# Tuning a helical minibinder against a Bacteroidota SHSP domain protein

The starting design is an 84-residue minibinder that lays its second and third helices against an SHSP domain-containing protein from a Bacteroidota bacterium. The target sequence may be just one domain of that protein.

Target: MQTETVEKKTMQSIVPAVNILETPVSYIVSLDIPGAAKESIKANIENNTLIVAATIAENLETANIEGRYYREFSLGGDIDVQTVDAQYNLGVLTVTLNKKLQYLPKQIQIK

Starting binder: SRAELLAQAKALEAENEELKAEYEALGNPTKELGAMIGANAYLVKQLIKEIEEMSPSEEEEKQELVDFFKEQIKKLRAELAAQQ

Predicted structure:
């Protein structure tokens, strides 16, 4: 008998498409993760790196396809990492990253 | 003065609450606008804490931040009015 460990070696790791919009007070990061199980979505910050992970839901009609989304973002020093907010709607994860007070636009005076 | 800056920042905090209520009453018209209103509200609360703890040498910096948020609120109020 050929004894093989049966693993899901075909699990796909997908890098989501991203759109980043900057406002005067924040960055808005939109990640396209269609089919992600909402309860599996994780957005964490470690060492000034935003880490987004999610699994493609087993309850999708195409249950033969399993995969996960994974992406990392290096965050600038102007980000207040304690204020990160994330919302998932219609296949898009929207992560809002507030700027720190000291990095907000300031008038430059020329003497 | 610290007291004068606190009064201004607390007035901004009240204006942010009004903006948030108006935004919600319009049905949350865009996520960009909602994110800006939320960020403004949070940052003004942080500014109030910094003013309470500031040294006298920081007064000009805090005034610049107060003025920045005054302009942001004015722009956000105009954008909300345009949603109607």
């Amino acid at each position: 008998m050929q004894t093989e460990t049966v693993e899901k070696k075909t699990m796909q790791s997908i890098v989501p498409a991203v759109n980043i919009l900057e406002t005067p007070v924040s960055y808005i990061v939109s990640l396209d993760i269609p089919g992600a199980a909402k309860e599996s979505i994780k957005a964490n910050i470690e060492n000034n790196t935003l880490i987004v992970a999610a699994t493609i839901a087993e309850n999708l009609e195409t249950a033969n396809i399993e995969g996960r989304y994974y992406r990392e973002f290096s965050l600038g020093g102007d980000i207040d990492v304690q204020t990160v907010d994330a919302q998932y709607n219609l296949g898009v994860l929207t992560v809002t990253l507030n700027k720190k007070l000291q990095y907000l636009p300031k008038q430059i005076q020329i003497k | 003065s610290r007291a004068e800056l606190l009064a201004q920042a607390k007035a901004l905090e009240a204006e942010n609450e009004e903006l948030k209520a108006e935004y919600e009453a319009l049905g949350n018209p865009t996520k960009e606008l909602g994110a800006m209103i939320g960020a403004n509200a949070y940052l003004v609360k942080q500014l109030i804490k910094e003013i309470e703890e500031m040294s006298p040498s920081e007064e000009e910096e805090k005034q610049e931040l107060v003025d920045f948020f005054k302009e942001q609120i004015k722009k956000l109020r105009a954008e909300l009015a345009a949603q109607q």

Helix 2 crosses the target's strands, with binder Lys31 hydrogen-bonding to target Thr94 and binder Glu32, Ala35 and Met36 covering target Leu21, Ile28 and Thr23. Further along, binder Leu43, Leu47 and Glu50 gather around target Leu101. Helix 3 contributes Phe68 and Phe69, which meet a hydrophobic patch made of the target's Val25, Leu101, Leu104 and Pro105.

All structures and binding outcomes here are computer predictions, not measurements. Each candidate adds binder mutations to the current lead and is compared with it.

## 1. Glu32Lys, Ala39Ser, Gln46Val

This candidate is predicted to bind better and becomes the current lead. Ser39 keeps alanine's contact with target Val25 and adds a hydrogen bond to target Asn98. Val46 settles against target Leu101, which glutamine only grazed, while Lys32 covers the same residues as glutamate did. The hydrogen bond and the hydrophobic contact are both plausible gains, though their shares can't be separated.

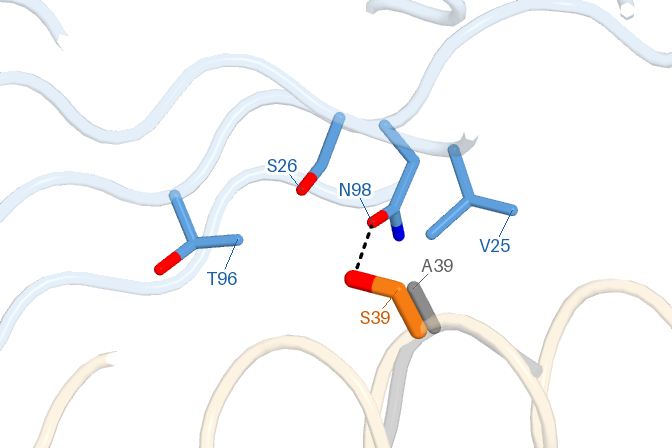
Ala39Ser beside target Val25, Ser26, Thr96 and Asn98, with the old side chain in gray, the new one in orange and target residues in blue. In every panel, a dashed line is a polar contact in that particular model; the description keeps to bonds found in a majority of the models.

## 2. Leu43Gln, Glu64Ala, Phe68Asp

The prediction is for far worse binding, and the binder finds no reliable placement. In the lead, Leu43 and Phe68 between them cover target Pro24, Val25, Leu101, Leu104 and Pro105, whereas Glu64 only skims target Lys106. Putting an amide and a charge against that greasy surface is the likely problem.

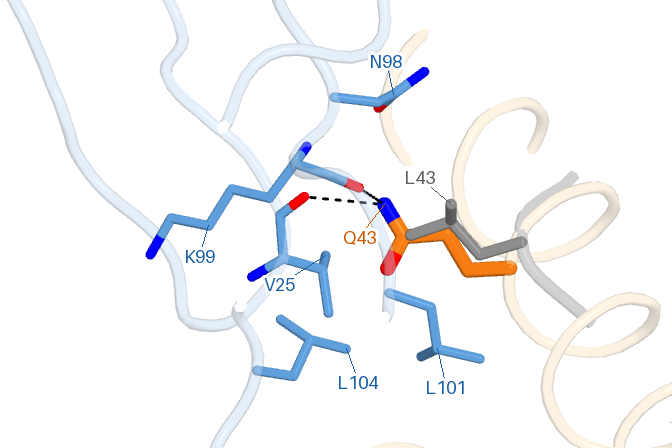
Leu43Gln among target Val25, Asn98, Lys99, Leu101 and Leu104.

## 3. Lys31Pro, Lys32Thr, Ser39Ala

These mutations are predicted to bind far worse. Pro31 gives up the hydrogen bond to target Thr94, the shorter Thr32 hardly reaches target Leu21 and Ile28, and Ala39 has no hydroxyl to offer target Asn98. With all three sites loosening at once, no single one can take the blame.

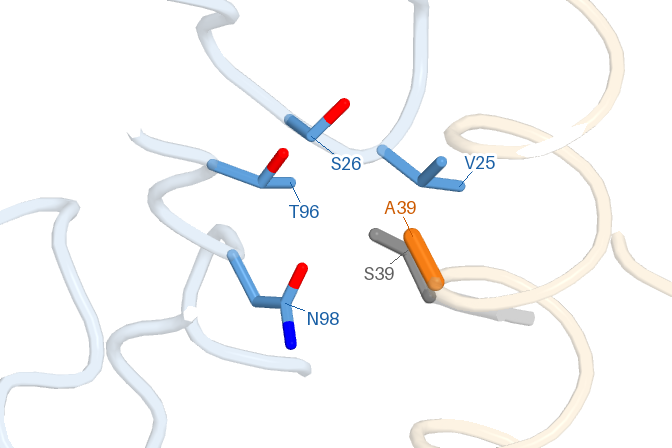
Ser39Ala next to target Val25, Ser26, Thr96 and Asn98.

## 4. Lys32Glu, Phe68Val

The pair is predicted to bind worse. Either residue at 32 lies against target Leu21 and Ile28, but Val68 keeps only a faint contact with target Leu104 and Pro105, where the ring sat snugly. Binder Glu64 and Gln72 pick up target Lys106 and Val25 respectively, and Ser39 loses Val25. In this background, the rearrangement apparently doesn't make up for the ring.

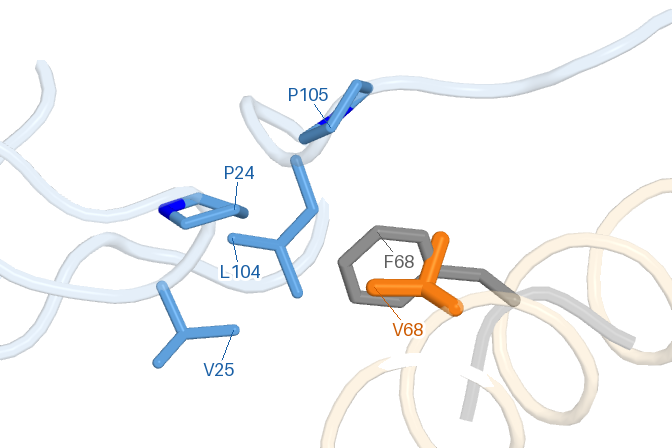
Phe68Val facing target Pro24, Val25, Leu104 and Pro105.

## 5. Glu61Ile, Leu65Phe

Here too the candidate is predicted to bind worse. Glu61 formed a salt bridge with target Lys106, which isoleucine cannot do, and the new side chain makes no lasting contact. Position 65 shifts from target Leu104 to Leu101 on becoming phenylalanine. Losing the charge pair is a reasonable explanation, although the bulkier ring may contribute.

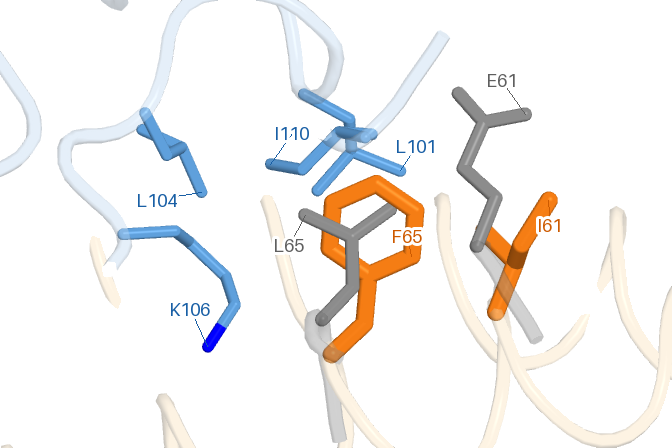
Leu65Phe and Glu61Ile with target Leu101, Leu104, Lys106 and Ile110.

## 6. Tyr42Ser, Phe68Val

This one is predicted to bind about the same, so the current lead stays. Ser42 only brushes target Thr83, where tyrosine rested, and Val68 just reaches target Pro105. Binder Leu43 gains target Asn98, and Gln72 gains target Val25 as Ser39 loses it. Removing both rings at no apparent cost suggests that neither is essential.

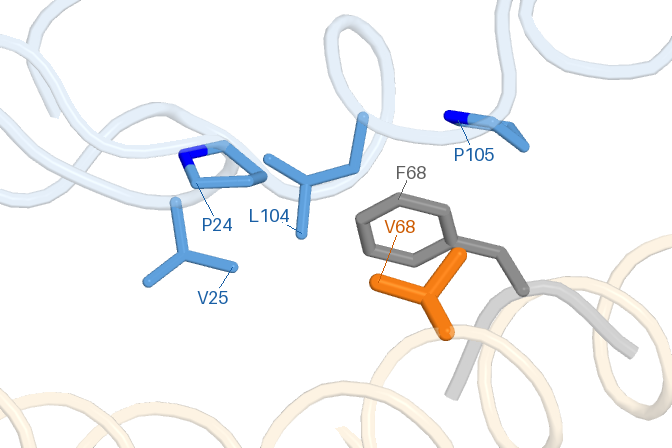
Phe68Val alongside target Pro24, Val25, Leu104 and Pro105.

## 7. Lys32Glu, Tyr42Ser

Together these are predicted to bind better, and both carry forward. Glu32, the starting residue, again lies against target Leu21 and Ile28, and Ser42 keeps the contact with target Thr83. Binder Leu43 gains target Asn98, while Ser39 loses target Val25.

The Leu43 contact also appeared in candidate 6, so removing tyrosine may let helix 2 seat differently. That is only an inference, since the contacts change little.

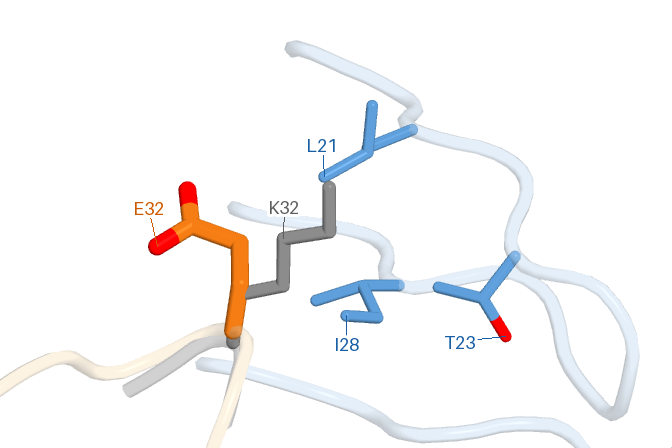
Lys32Glu over target Leu21, Thr23 and Ile28.

## 8. Lys31Arg, Val46Leu, Gln72Lys

The candidate is predicted to bind far worse. Arg31 adds target Val92 to the existing Thr94 contact, and Lys72 sits more firmly against target Pro24 than glutamine did. Leu46, however, meets target Thr83 instead of Leu101. Leaving that leucine could be costly, but the contacts don't account for so large a drop.

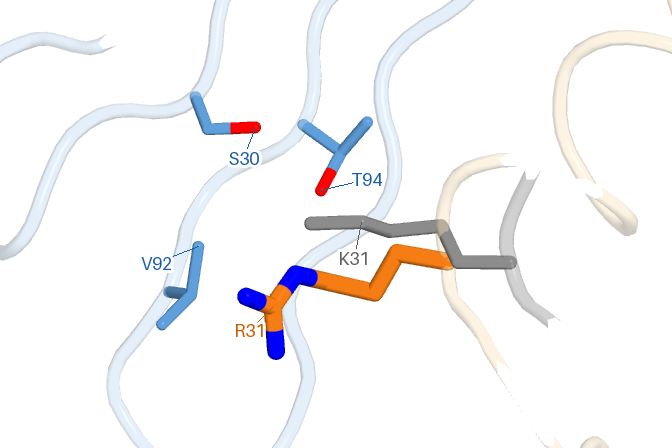
Lys31Arg near target Ser30, Val92 and Thr94.

## 9. Ala35Tyr, Ser39Tyr, Gln72Arg

Far worse binding is predicted, with no trustworthy model of the complex. Ala35 and Ser39 are small residues lying close against target Ile28 and Asn98, while Gln72 was only marginally in touch with target Pro24. Two tyrosines probably leave helix 2 no room to lie down, and Tyr39 also displaces the hydrogen-bonding serine.

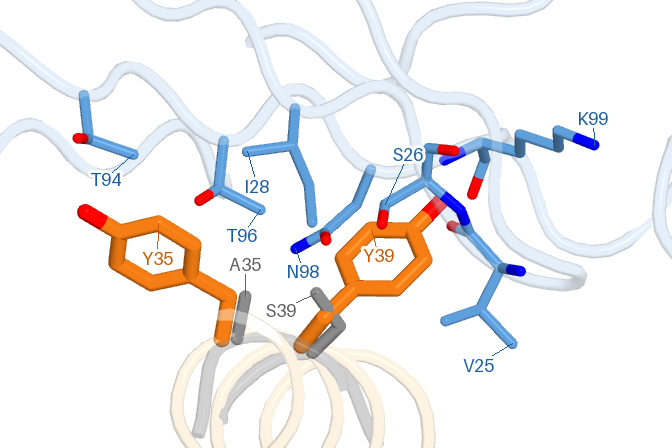
Ser39Tyr and Ala35Tyr, laid onto the earlier design's pose, with target Val25, Ser26, Ile28, Thr94, Thr96, Asn98 and Lys99.

## 10. Lys31Asp, Gln83Arg

Predicted binding is essentially unchanged, and neither mutation is kept. Asp31 drops lysine's contact with target Thr94 without finding a replacement. Binder position 83 stays clear of the target as either glutamine or arginine. The Lys31 contact therefore looks dispensable.

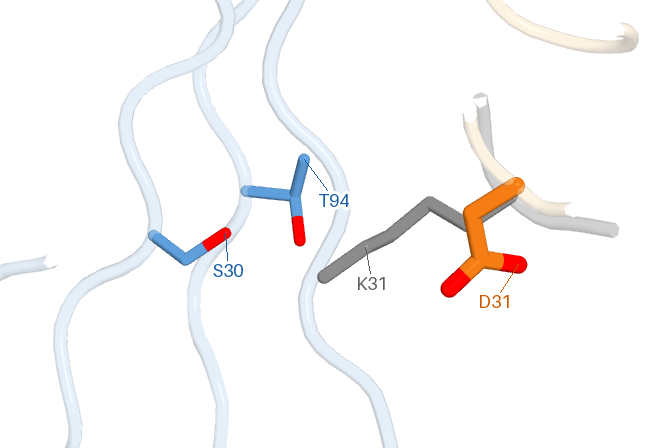
Lys31Asp near target Ser30 and Thr94.

## 11. Leu47Asn, Glu50Phe, Phe69Leu

This trio is predicted to bind far worse and yields no dependable binding arrangement. All three original residues surround target Leu101, and Phe69 also reaches target Leu104. Making one wall of this pocket polar, another bulkier and the third smaller probably spoils the fit.

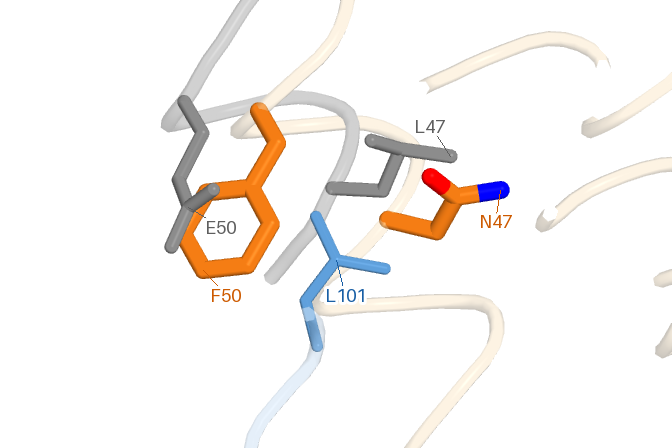
Glu50Phe and Leu47Asn around target Leu101.

## 12. Leu47Phe, Glu50Val

The result is predicted to bind worse. Both new side chains still touch target Leu101, but binder Leu65 loses that residue and Ser42 loses target Thr83. The pocket seems to depend on shape as well as hydrophobicity, so greasy replacements can keep their own contacts while disturbing others.

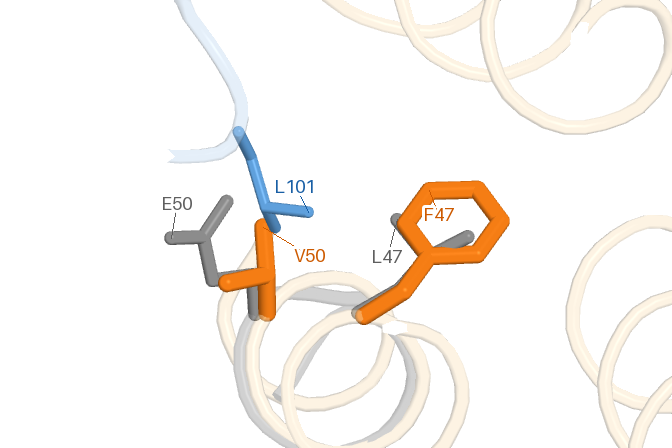
Leu47Phe and Glu50Val against target Leu101.

## 13. Ser39Phe, Leu65Ile

With these, the binder is predicted to bind far worse. Phe39 touches target Val25, Asn98 and Leu104 but forfeits the hydrogen bond, and Ile65 hardly reaches target Leu101.

Contacts shift along helix 2 as well. Binder Glu32 moves from target Leu21 to Thr23, Met36 loses Thr23, Leu47 loses Leu101, and Leu43 gains target Thr83. The ring may be wedging the helix out of position.

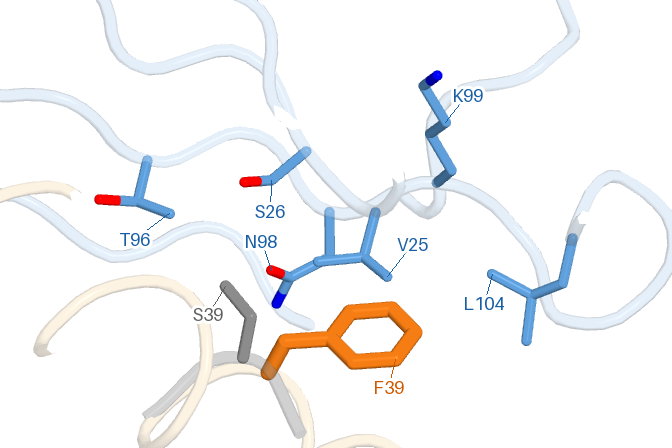
Ser39Phe among target Val25, Ser26, Thr96, Asn98, Lys99 and Leu104.

## 14. Leu47His, Glu50Val, Phe68Trp

Again the candidate is predicted to bind far worse, and its position on the target is uncertain. Leu47 and Glu50 flanked target Leu101, and Phe68 lay across target Val25, Leu104 and Pro105. Histidine brings polarity to the leucine pocket and tryptophan may be too large for the loop, but neither is tested alone.

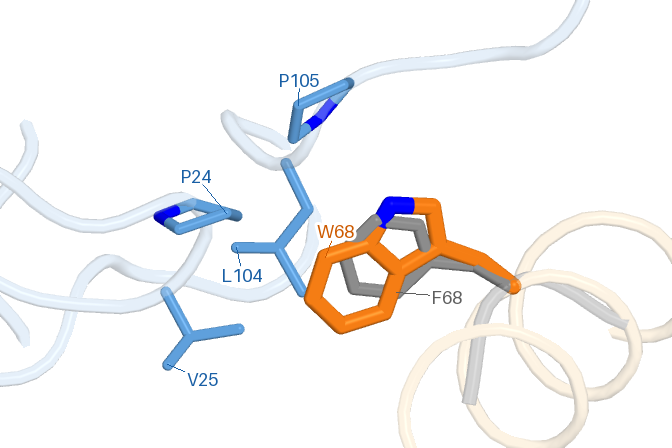
Phe68Trp, laid onto the earlier design's pose, with target Pro24, Val25, Leu104 and Pro105.

## 15. Lys31Asp, Phe68Val

This combination is predicted to bind better and takes over as the current lead. Asp31 trades lysine's contact with target Thr94 for a hydrogen bond to target Asn89. Val68 only skims the loop residues that phenylalanine covered, while binder Glu64 gains target Lys106 and Gln72 gains target Val25.

Neither mutation came with an improvement in earlier company, and Asp31 lacked this hydrogen bond in candidate 10. The benefit seems to depend on context, perhaps through a small shift of the whole binder.

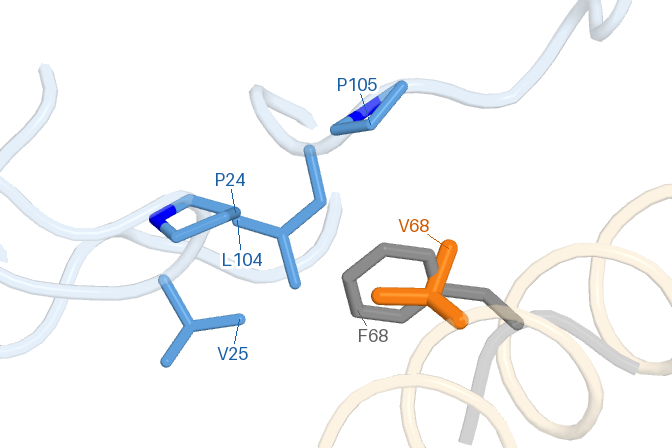
Phe68Val opposite target Pro24, Val25, Leu104 and Pro105.

## 16. Ala7Lys, Lys10Glu

The candidate is predicted to bind about as well as the current lead and is not adopted. Both positions are on helix 1, out of contact with the target before and after. The salt bridge from binder Glu61 to target Lys106 disappears without evident cost, which cautions against blaming candidate 5 on that bridge alone.

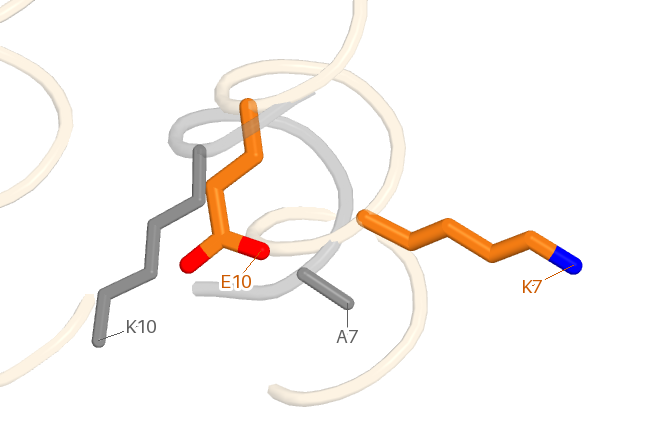
Ala7Lys and Lys10Glu, with no target residue close enough to draw.

## 17. Ser39Ile, Leu47Pro, Val68Asp

These three are predicted to bind far worse, and no convincing complex emerges. Isoleucine cannot replace serine's hydrogen bond to target Asn98. Proline removes the leucine beside target Leu101 and tends to break a helix, and aspartate puts a charge near target Val25, Leu104 and Pro105. Any of them could be responsible.

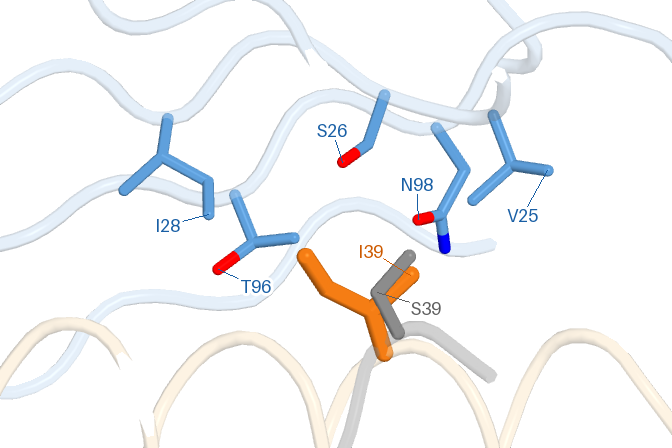
Ser39Ile, laid onto the earlier design's pose, with target Val25, Ser26, Ile28, Thr96 and Asn98.

## 18. Leu43Ala, Glu61Arg, Leu65Asn

Predicted binding is far worse, and the binder cannot be placed with confidence. Leu43 spanned target Val25, Asn98 and Leu101, and Leu65 covered target Leu101 and Leu104. Alanine and asparagine likely strip much of that hydrophobic cover, while Arg61 puts a positive charge where glutamate paired with target Lys106.

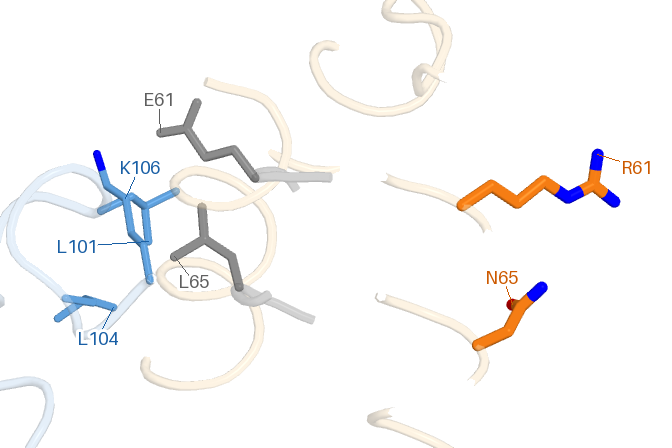
Leu65Asn and Glu61Arg, laid onto the earlier design's pose, with target Leu101, Leu104 and Lys106.

## 19. Asp31Gln, Ser39Ala, Val46Leu

This candidate is predicted to bind worse. Gln31 hydrogen-bonds to target Asn89 and Thr94, and binder Glu32 gains a hydrogen bond to target Ser30. Against that, Ala39 loses the bond to target Asn98, Leu46 again turns from target Leu101 to Thr83, and Leu47 loses Leu101 too. Gains at the edge apparently don't offset losses in the middle.

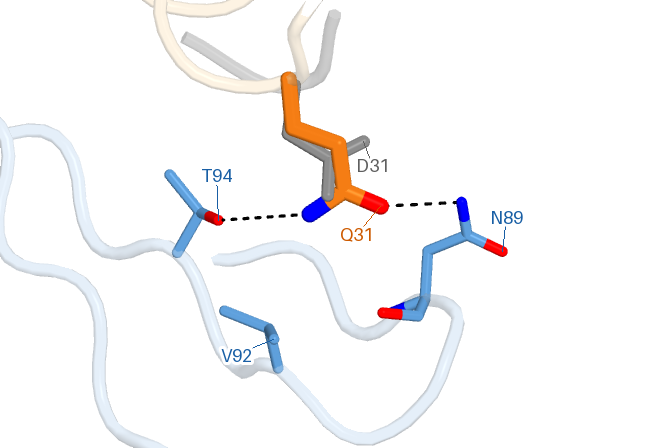
Asp31Gln beside target Asn89, Val92 and Thr94.

## The final design and what the target wants

Candidate 15 is the best overall. It has a confidently modelled interface and is predicted to bind far better than the start, from which it differs by Lys31Asp, Ala39Ser, Tyr42Ser, Gln46Val and Phe68Val.

Final binder: SRAELLAQAKALEAENEELKAEYEALGNPTDELGAMIGSNASLVKVLIKEIEEMSPSEEEEKQELVDVFKEQIKKLRAELAAQQ

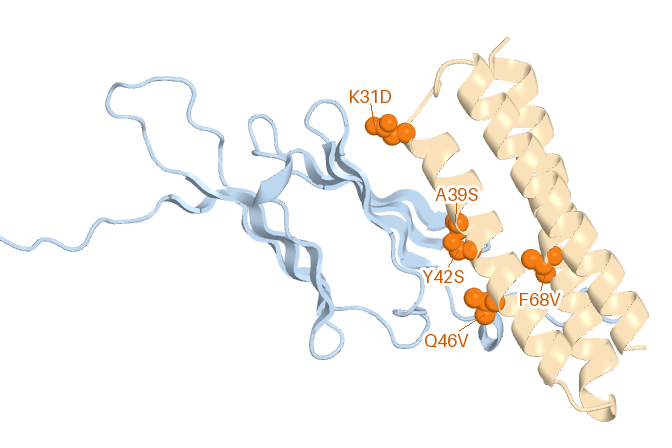
The whole final complex, with the target in pale blue, the binder in pale orange and side chains that differ from the start as orange spheres.

The predictions favor a well-fitted, mostly hydrophobic pocket around target Leu101, extending to Val25 and Leu104. Binder Leu43, Val46, Leu47, Glu50, Leu65 and Phe69 build it. Against the target's strands, they favor a small Ala35 and a Ser39 that hydrogen-bonds to target Asn98, with binder Glu32 and Met36 covering target Leu21, Thr23 and Ile28.

The edges are more forgiving. Binder Asp31 pairs with target Asn89, and the acidic Glu61 and Glu64 suit target Lys106. Serine serves at 42, and position 68 accepts phenylalanine or valine depending on the rest of the design.

Since the mutations came in groups, the cautions are patterns rather than single-residue verdicts. The predictions argue against bulk at binder positions 35 and 39, leucine at 46, polar residues at 43, 47 and 65, aspartate or tryptophan at 68, and proline in helix 2. Above all, they favor keeping the pocket around target Leu101 and the Ser39 hydrogen bond intact.